# Fitting a nanobody to a Deefgea cupredoxin family protein

The site on this cupredoxin family protein from Deefgea posed a problem of mixed chemistry. A helix placed lysines and glutamates beside leucine and methionine, and the adjoining stretch was rich in histidines and acids. A binder had to cover the nonpolar surfaces while leaving the charged groups either water or a partner.

Target sequence: MLTKLSKLVLAFSGLVVSTCVWSSGSHHAHDPMGEPAKTTTRTISIRMSDTMRYTPNVIQIKRGEAVTLAFKNEGQLKHEAVLGQLDELKKHAELMKMHPDMEHDDPKSISAKAGETALMKWKFTKAGTFYIACLKPGHFEAGMRAQIVVK

Starting nanobody: QVQLVESGGGLVQAGGSLRLSCAASESIFSFDYVGWFRQAPGPEREFVATIDPSSGSKYYRNSVKGRFTISRDNAKNTVYLQMNNMKPEDTAVYYCAAMLLIEGLRPRFLYYWGQGTQVTVSS

Here is the predicted structure of the unmutated complex.
């Protein structure tokens, strides 16, 4: 006599553990500073000189703020601005000395010829101290770097 | 022992595309850079592209910028080189390299090399 269906509910009480397949198709090394921006709420002007200096050399940014960094090269030498963490920029400076015909191909980097203004648009989503540096061989070591303080 | 295994080389017509893969025997986060060099007929192995595994920052030789793209899959410890709009001058043996910065008064890179994969671009 097979009249009771209540037994089927208990026989499979072991629920399948749903393994959420995390889609790694859009895999990113999570950028510790933020992301590129298309629109920004203010522009910060930064002068670059052949004395191997950015002016100003400390820039205050609010967490979550998207800014345009406008780099004006007032010198005769080509200069760069590469956004990064200090240790990253230090090792990148060494890479450039060993392999000087490379270029940075992302929105964290600009270069400017004599008299040129170049723009970097970035949204700073993480609090911390970050840096801008010129990675033309020798410029970093000569002190061509600025702090970006995000609070 | 660090091992780097390249794959994806071969023959392609000018204007064509290839994708190279480099599988590392350990986490790519153990290195300061992982990337690609090439050696054409001539004396020197030249830089092509590299990625910093921790930041995701990418660097390219000027002559390949805009045509080649480096990428990675961290779960597979694999770095890729997508080569588009290929030219006869791209013909070379392509080597995967992992790089460690040795700091000090005279900073230097220590290189770990793969065996190489031939890429030939016919005109």
């Amino acid at each position: 006599m097979l009249t009771k269906l209540s037994k089927l509910v208990l026989a499979f009480s072991g629920l399948v553990v749903s393994t959420c397949v995390w889609s790694s198709g859009s895999h990113h090394a999570h950028d510790p500073m933020g992301e590129p921006a298309k629109t920004t709420t203010r522009t910060i002007s930064i002068r670059m000189s052949d004395t191997m200096r950015y002016t100003p050399n400390v820039i205050q940014i609010k967490r979550g703020e998207a800014v345009t960094l406008a780099f004006k090269n007032e010198g005769q030498l080509k200069h760069e601005a590469v956004l990064g963490q200090l240790d990253e920029l230090k090792k990148h400076a060494e890479l450039m000395k060993m392999h000087p015909d490379m270029e940075h191909d992302d929105p964290k980097s600009i270069s400017a010829k004599a008299g040129e203004t170049a723009l970097m648009k970035w949204k700073f989503t993480k609090a911390g101290t970050f840096y801008i540096a010129c990675l033309k061989p020798g410029h970093f070591e000569a002190g061509m770097r600025a702090q970006i303080v995000v609070k | 022992q660090v091992q780097l295994v390249e794959s994806g080389g071969g023959l392609v017509q000018a204007g064509g595309s290839l994708r190279l893969s480099c599988a590392a025997s350990e986490s790519i986060f153990s290195f300061d850079y992982v990337g690609w060099f090439r050696q054409a007929p001539g004396p020197e192995r030249e830089f092509v592209a590299t990625i910093d595994p921790s930041s995701g920052s990418k660097y390219y030789r000027n002559s390949v910028k805009g045509r080649f793209t480096i990428s990675r899959d961290n779960a597979k410890n694999t770095v890729y080189l997508q080569m588009n709009n290929m030219k006869p001058e791209d013909t070379a043996v392509y080597y995967c390299a992992a790089m460690l910065l040795i700091e000090g008064l005279r900073p230097r890179f220590l290189y770990y090399w793969g065996q190489g994969t031939q890429v030939t671009v016919s005109s």

Numbering runs sequentially along each chain, without an antibody scheme, and all edited positions belong to the binder. None of these binders was made or assayed, so structures and binding effects alike are predictions.

## 1. Positions 58 and 101

The first mutant combined K to R at position 58, in CDR2, with L to Y at position 101, in CDR3. The lysine had grazed target H104, D105 and D106, and the leucine had rested against target K91 and E94. Once both edits were introduced, the nanobody became a tighter binder in the prediction, and this mutant became the current lead.

R58 formed a salt bridge with target D105, while Y101 kept the leucine's partners. This comparison alone could not divide the credit.

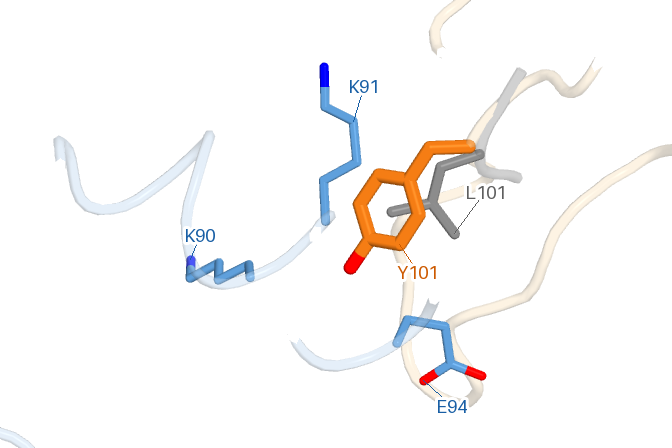
L to Y at position 101 beside target K90, K91 and E94, with the old side chain gray, the new one orange and target residues blue. Each close-up shows one of several predicted models, with close polar atoms joined by dashes; the text counts only contacts that most of the models share.

## 2. Position 107

P to R at position 107 replaced a CDR3 proline that only brushed target E94. The predicted outcome was no real change in binding, so the current lead stood.

The arginine found no steady partner despite the nearby glutamate, and probably stayed in solvent.

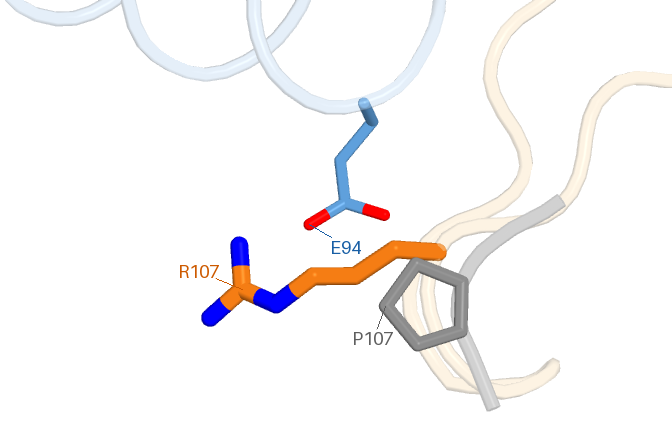
P to R at position 107 near target E94, with the old binder laid onto the new pose.

## 3. Position 109

F to D at position 109 removed a CDR3 ring that lay against target E94 and L95. Against the target, this edit made for a worse binder in the model, and it was dropped.

The aspartate held no steady contact, and the pose shifted. A carboxylate was presumably a poor cover for leucine and an unwelcome neighbour for glutamate.

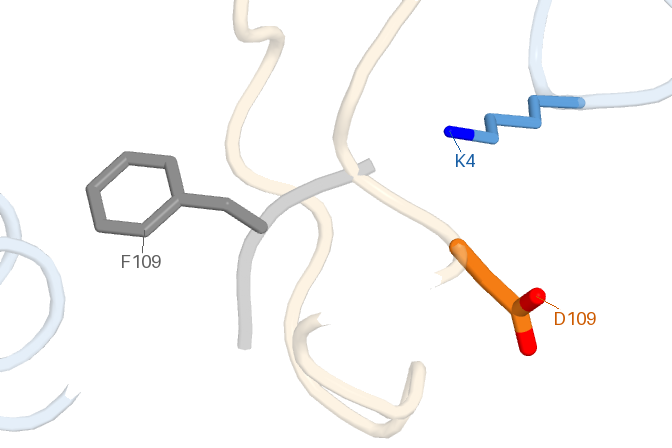
F to D at position 109 with target K4, the old binder laid onto the new pose.

## 4. Position 101

Y to N at position 101 exchanged the ring lying on target K91 and E94 for a short amide. With this edit in place, the nanobody was predicted to bind far more loosely, and the tyrosine stayed.

No reliable pose emerged. Asparagine may have been too small and polar to cover the aliphatic stems of those two charged residues.

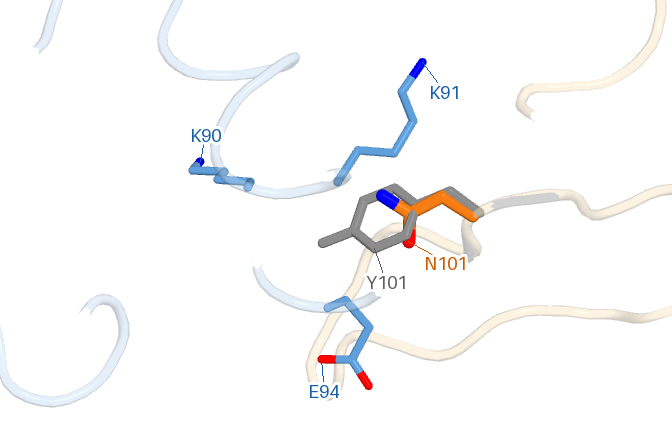
Y to N at position 101 near target K90, K91 and E94, with the mutant laid onto the earlier pose.

## 5. Position 107

P to L at position 107 put a larger hydrocarbon where proline had skimmed target E94. Once it was introduced, the modelled binder became neither tighter nor weaker, and the edit was not kept.

In a shifted pose, the leucine just reached target M98. Binder R108 gained a salt bridge to target E94 while binder R58 lost its bridge to target D105, perhaps an even trade.

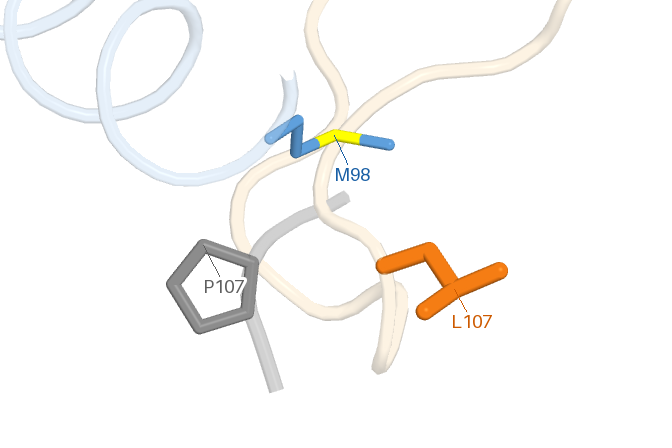
P to L at position 107 near target M98, with the old binder laid onto the new pose.

## 6. Position 58

R to K at position 58 restored the original lysine in place of the arginine paired with target D105. The computed outcome was essentially unchanged binding, and the current lead kept its arginine.

The lysine made only glancing contact with D105, so that salt bridge seemed to count for little. Because this mutant differed from the start only by Y101, it also pointed to the tyrosine as the source of the first gain.

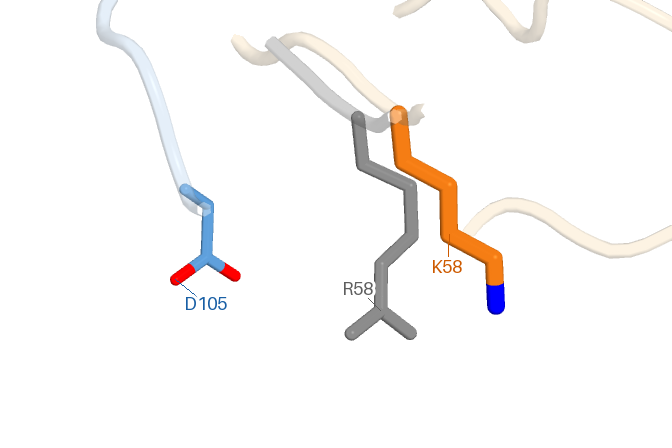
R to K at position 58 beside target D105.

## 7. Position 59

Y to A at position 59 cut back a CDR2 ring that touched target H92, L95, M102 and H104. Against the target, this made for a better predicted binder, which became the current lead.

Alanine retained the contacts with M102 and H104, and binder K65 settled against target D105. The contacts alone did not explain the gain, although the ring may have crowded this part of the interface.

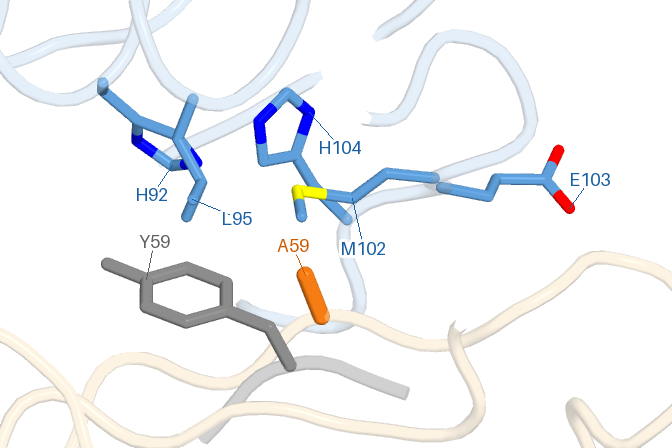
Y to A at position 59 among target H92, L95, M102, E103 and H104.

## 8. Position 101

Y to Q at position 101 put a longer amide in place of the ring on target K91 and E94. With glutamine there, the nanobody was expected to bind much more loosely, and the edit was discarded.

The pose moved, and glutamine touched K91 but not E94. New hydrogen bonds elsewhere did not compensate, suggesting that a broad surface spanning both residues mattered.

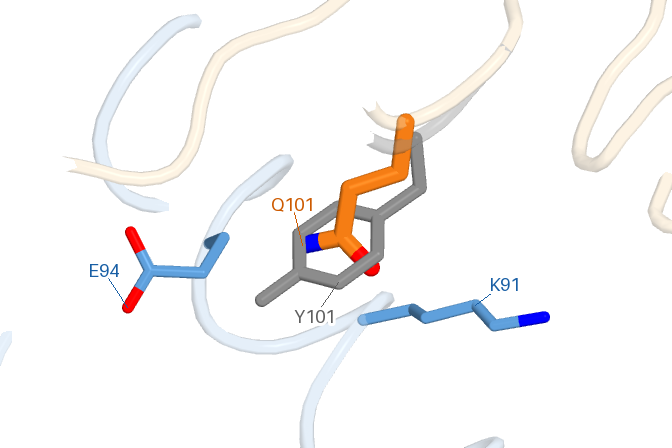
Y to Q at position 101 beside target K91 and E94, with the old binder laid onto the new pose.

## 9. Positions 54 and 99

This mutant paired S to D at position 54, in CDR2, with M to G at position 99, in CDR3. The serine had lightly touched target K7, and the methionine target L95. Once both were introduced, the nanobody became a far weaker binder by prediction, and neither edit went forward.

The complex could not be placed with confidence. Glycine may have loosened CDR3, or the added charge may have been unsuitable, but the two effects were not separable.

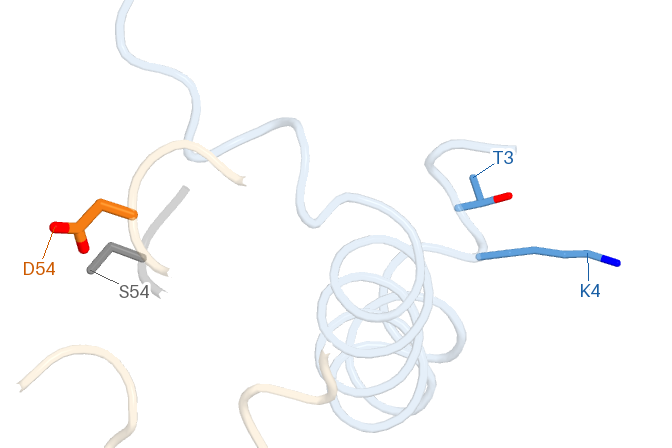
S to D at position 54 near target T3 and K4.

## 10. Position 32

D to Y at position 32 replaced a CDR1 aspartate that lay against target K91 and formed salt bridges with it and target K4. The predicted outcome was a large loss of binding, so the aspartate was retained.

There was no trustworthy pose to inspect. Lost charge pairing was a plausible cause, possibly compounded by the ring's bulk.

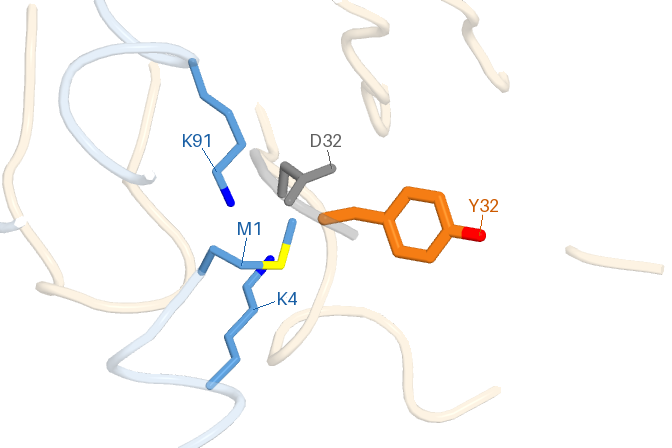
D to Y at position 32 near target M1, K4 and K91, with the mutant laid onto the earlier pose.

## 11. Positions 32 and 109

D to G at position 32 came with F to Y at position 109. The aspartate had paired with target K4 and K91, and the phenylalanine had covered target E94 and L95. Together the edits made for a worse binder in the model, and the current lead held.

Y109 preserved the ring's packing and added a hydrogen bond to the backbone of target K91, whereas G32 had no stable contact. The missing salt bridges were the likelier cause, though neither edit was tried alone.

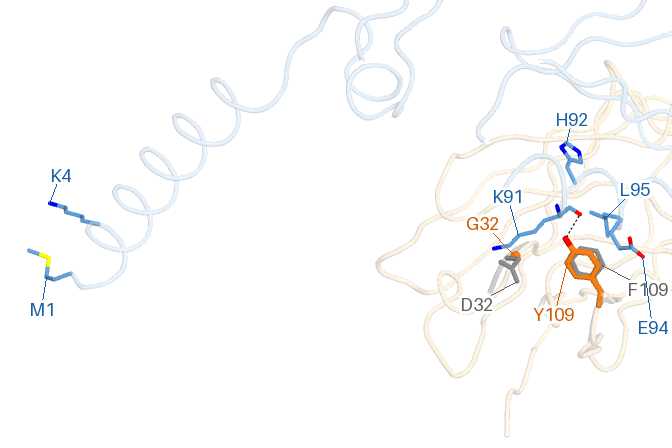
F to Y at position 109 and D to G at position 32, with target M1, K4, K91, H92, E94 and L95.

## 12. Position 33

Y to D at position 33 changed a CDR1 tyrosine that leaned on target L95 and hydrogen-bonded to the backbone of target H92. With this edit in place, the nanobody was predicted to bind more tightly, and the mutant became the current lead.

The aspartate still touched L95 but now bonded to the H92 side chain. Binder D52 also engaged that histidine, and binder S55 gained a hydrogen bond to target E88. The shorter residue probably let this polar network close up.

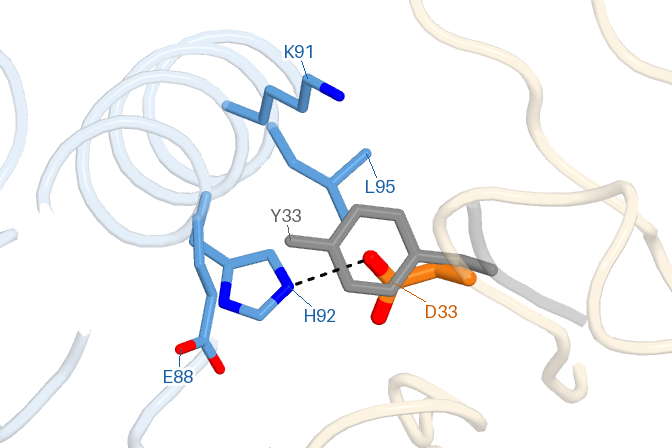
Y to D at position 33 among target E88, K91, H92 and L95.

## 13. Position 107

P to I at position 107 replaced a proline that by now rested on target M98. Once isoleucine was introduced, computed binding was neither tighter nor weaker, and proline remained.

The pose shifted, and isoleucine found no lasting contact. Three substitutions with little effect suggested that this side chain contributed little.

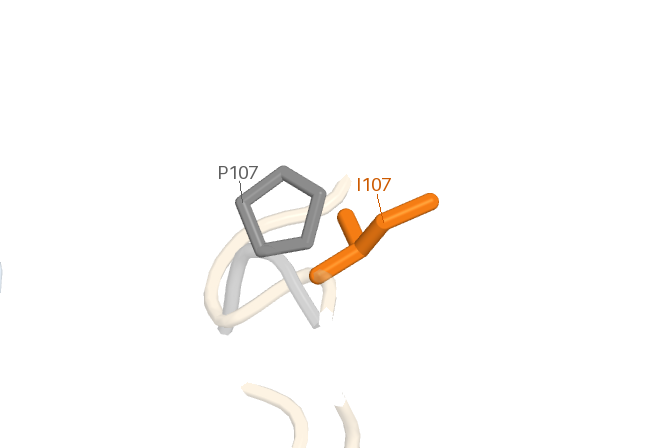
P to I at position 107, with the old binder laid onto the new pose and no target residue close enough to draw.

## 14. Position 101

Y to E at position 101 placed an acid where the ring spanned target K91 and E94. The modelled outcome was a severe loss of binding, and the edit was set aside.

In an altered pose, glutamate touched only K91, and the binder's E103 lost its salt bridge to target K90. Repulsion from target E94 may have contributed, but the neutral amides had also fared badly, so loss of the ring's packing was the simpler reading.

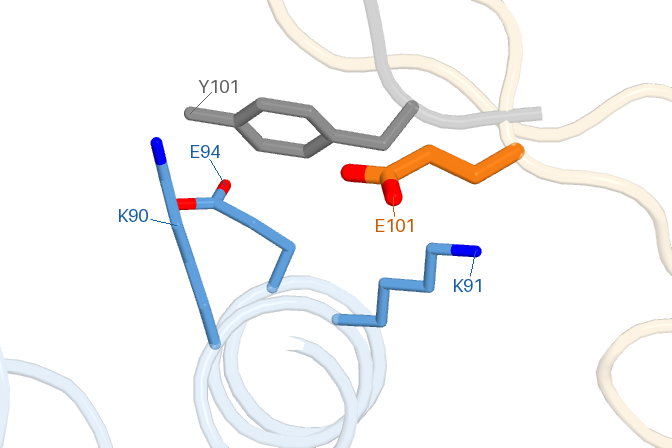
Y to E at position 101 beside target K90, K91 and E94.

## 15. Position 57

S to L at position 57 enlarged a CDR2 residue that scarcely reached target E88, H92, H104 and D106. Against the target, leucine made for a better predicted binder, and this mutant took over as the current lead.

L57 nestled against target V82, H92, H104 and D106, and binder R58 gained a salt bridge to that aspartate, although binder D52 let go of H92. Leucine apparently filled a hollow that serine had left open.

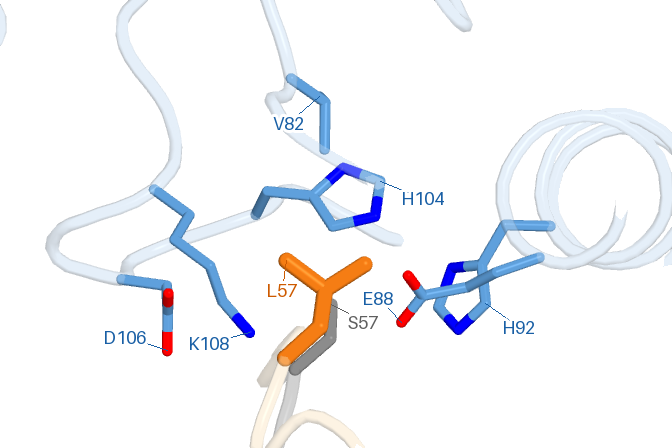
S to L at position 57 among target V82, E88, H92, H104, D106 and K108.

## 16. Positions 57 and 103

L to I at position 57 was combined with E to L at position 103, in CDR3. The leucine had contacted target V82, H92, H104 and D106, while the glutamate had only grazed target K90. With both edits in place, the nanobody was expected to bind far more loosely, and neither was kept.

Isoleucine held V82 and H92 but lost H104 and D106, and binder L103 had no steady partner. Branching nearer the backbone may have spoiled the fit, but removing an acid near target K90 could also have mattered.

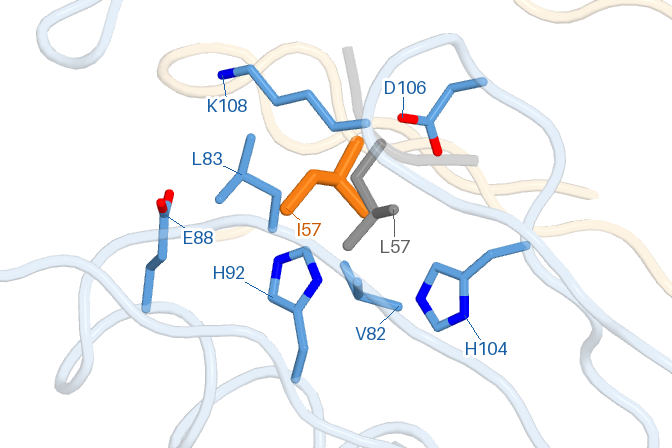
L to I at position 57 among target V82, H92, H104, D106 and their neighbours.

## 17. Position 58

R to D at position 58 reversed the charge of a residue that formed a salt bridge with target D106 and, through its backbone, hydrogen bonds with target D105 and D106. Once aspartate was introduced, the nanobody became a far weaker binder in the prediction, and arginine stayed.

No dependable pose was found. Since lysine had served about as well as arginine earlier, repulsion from the two target aspartates was the likely explanation.

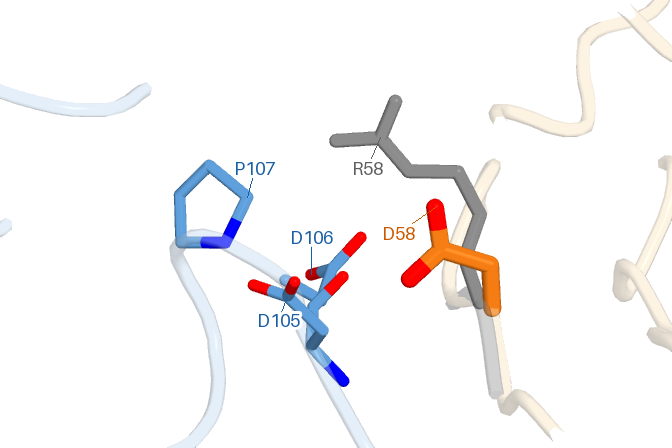
R to D at position 58 near target D105, D106 and P107, with the mutant laid onto the earlier pose.

## What the predictions favor

The best design overall was mutant 15, predicted to bind far better than the start. It carried Y to D at position 33, S to L at 57, K to R at 58, Y to A at 59 and L to Y at 101.

Final nanobody: QVQLVESGGGLVQAGGSLRLSCAASESIFSFDDVGWFRQAPGPEREFVATIDPSSGLRAYRNSVKGRFTISRDNAKNTVYLQMNNMKPEDTAVYYCAAMLYIEGLRPRFLYYWGQGTQVTVSS

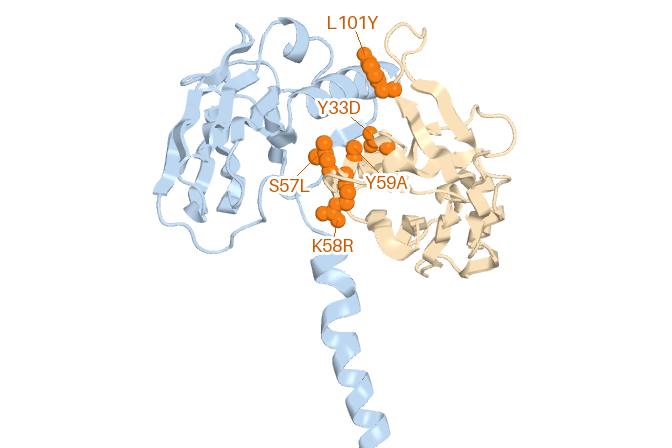
The final complex, with the target pale blue, the binder pale orange and side chains that differ from the start as orange spheres.

Along the target helix, the predictions favored aromatic rings at binder positions 101 and 109, together covering target K91, E94 and L95. Beside them they favored aspartates at binder positions 32 and 33, the first pairing with target K91 and the second hydrogen-bonding to target H92.

In CDR2, they favored leucine at 57 between target V82, H92 and H104, a positive residue at 58 beside target D105 and D106, and a small one at 59. The binder's framework also contributed, with F37 and F47 against target H99 and residues 60 to 62 and 65 along target D101 to D105, but these positions were never varied. Binder position 107 tolerated every replacement tried without benefit.

The changes to avoid, by these predictions, were an amide or acid at binder position 101, an acid at 58 or 109, and loss of the aspartate at 32.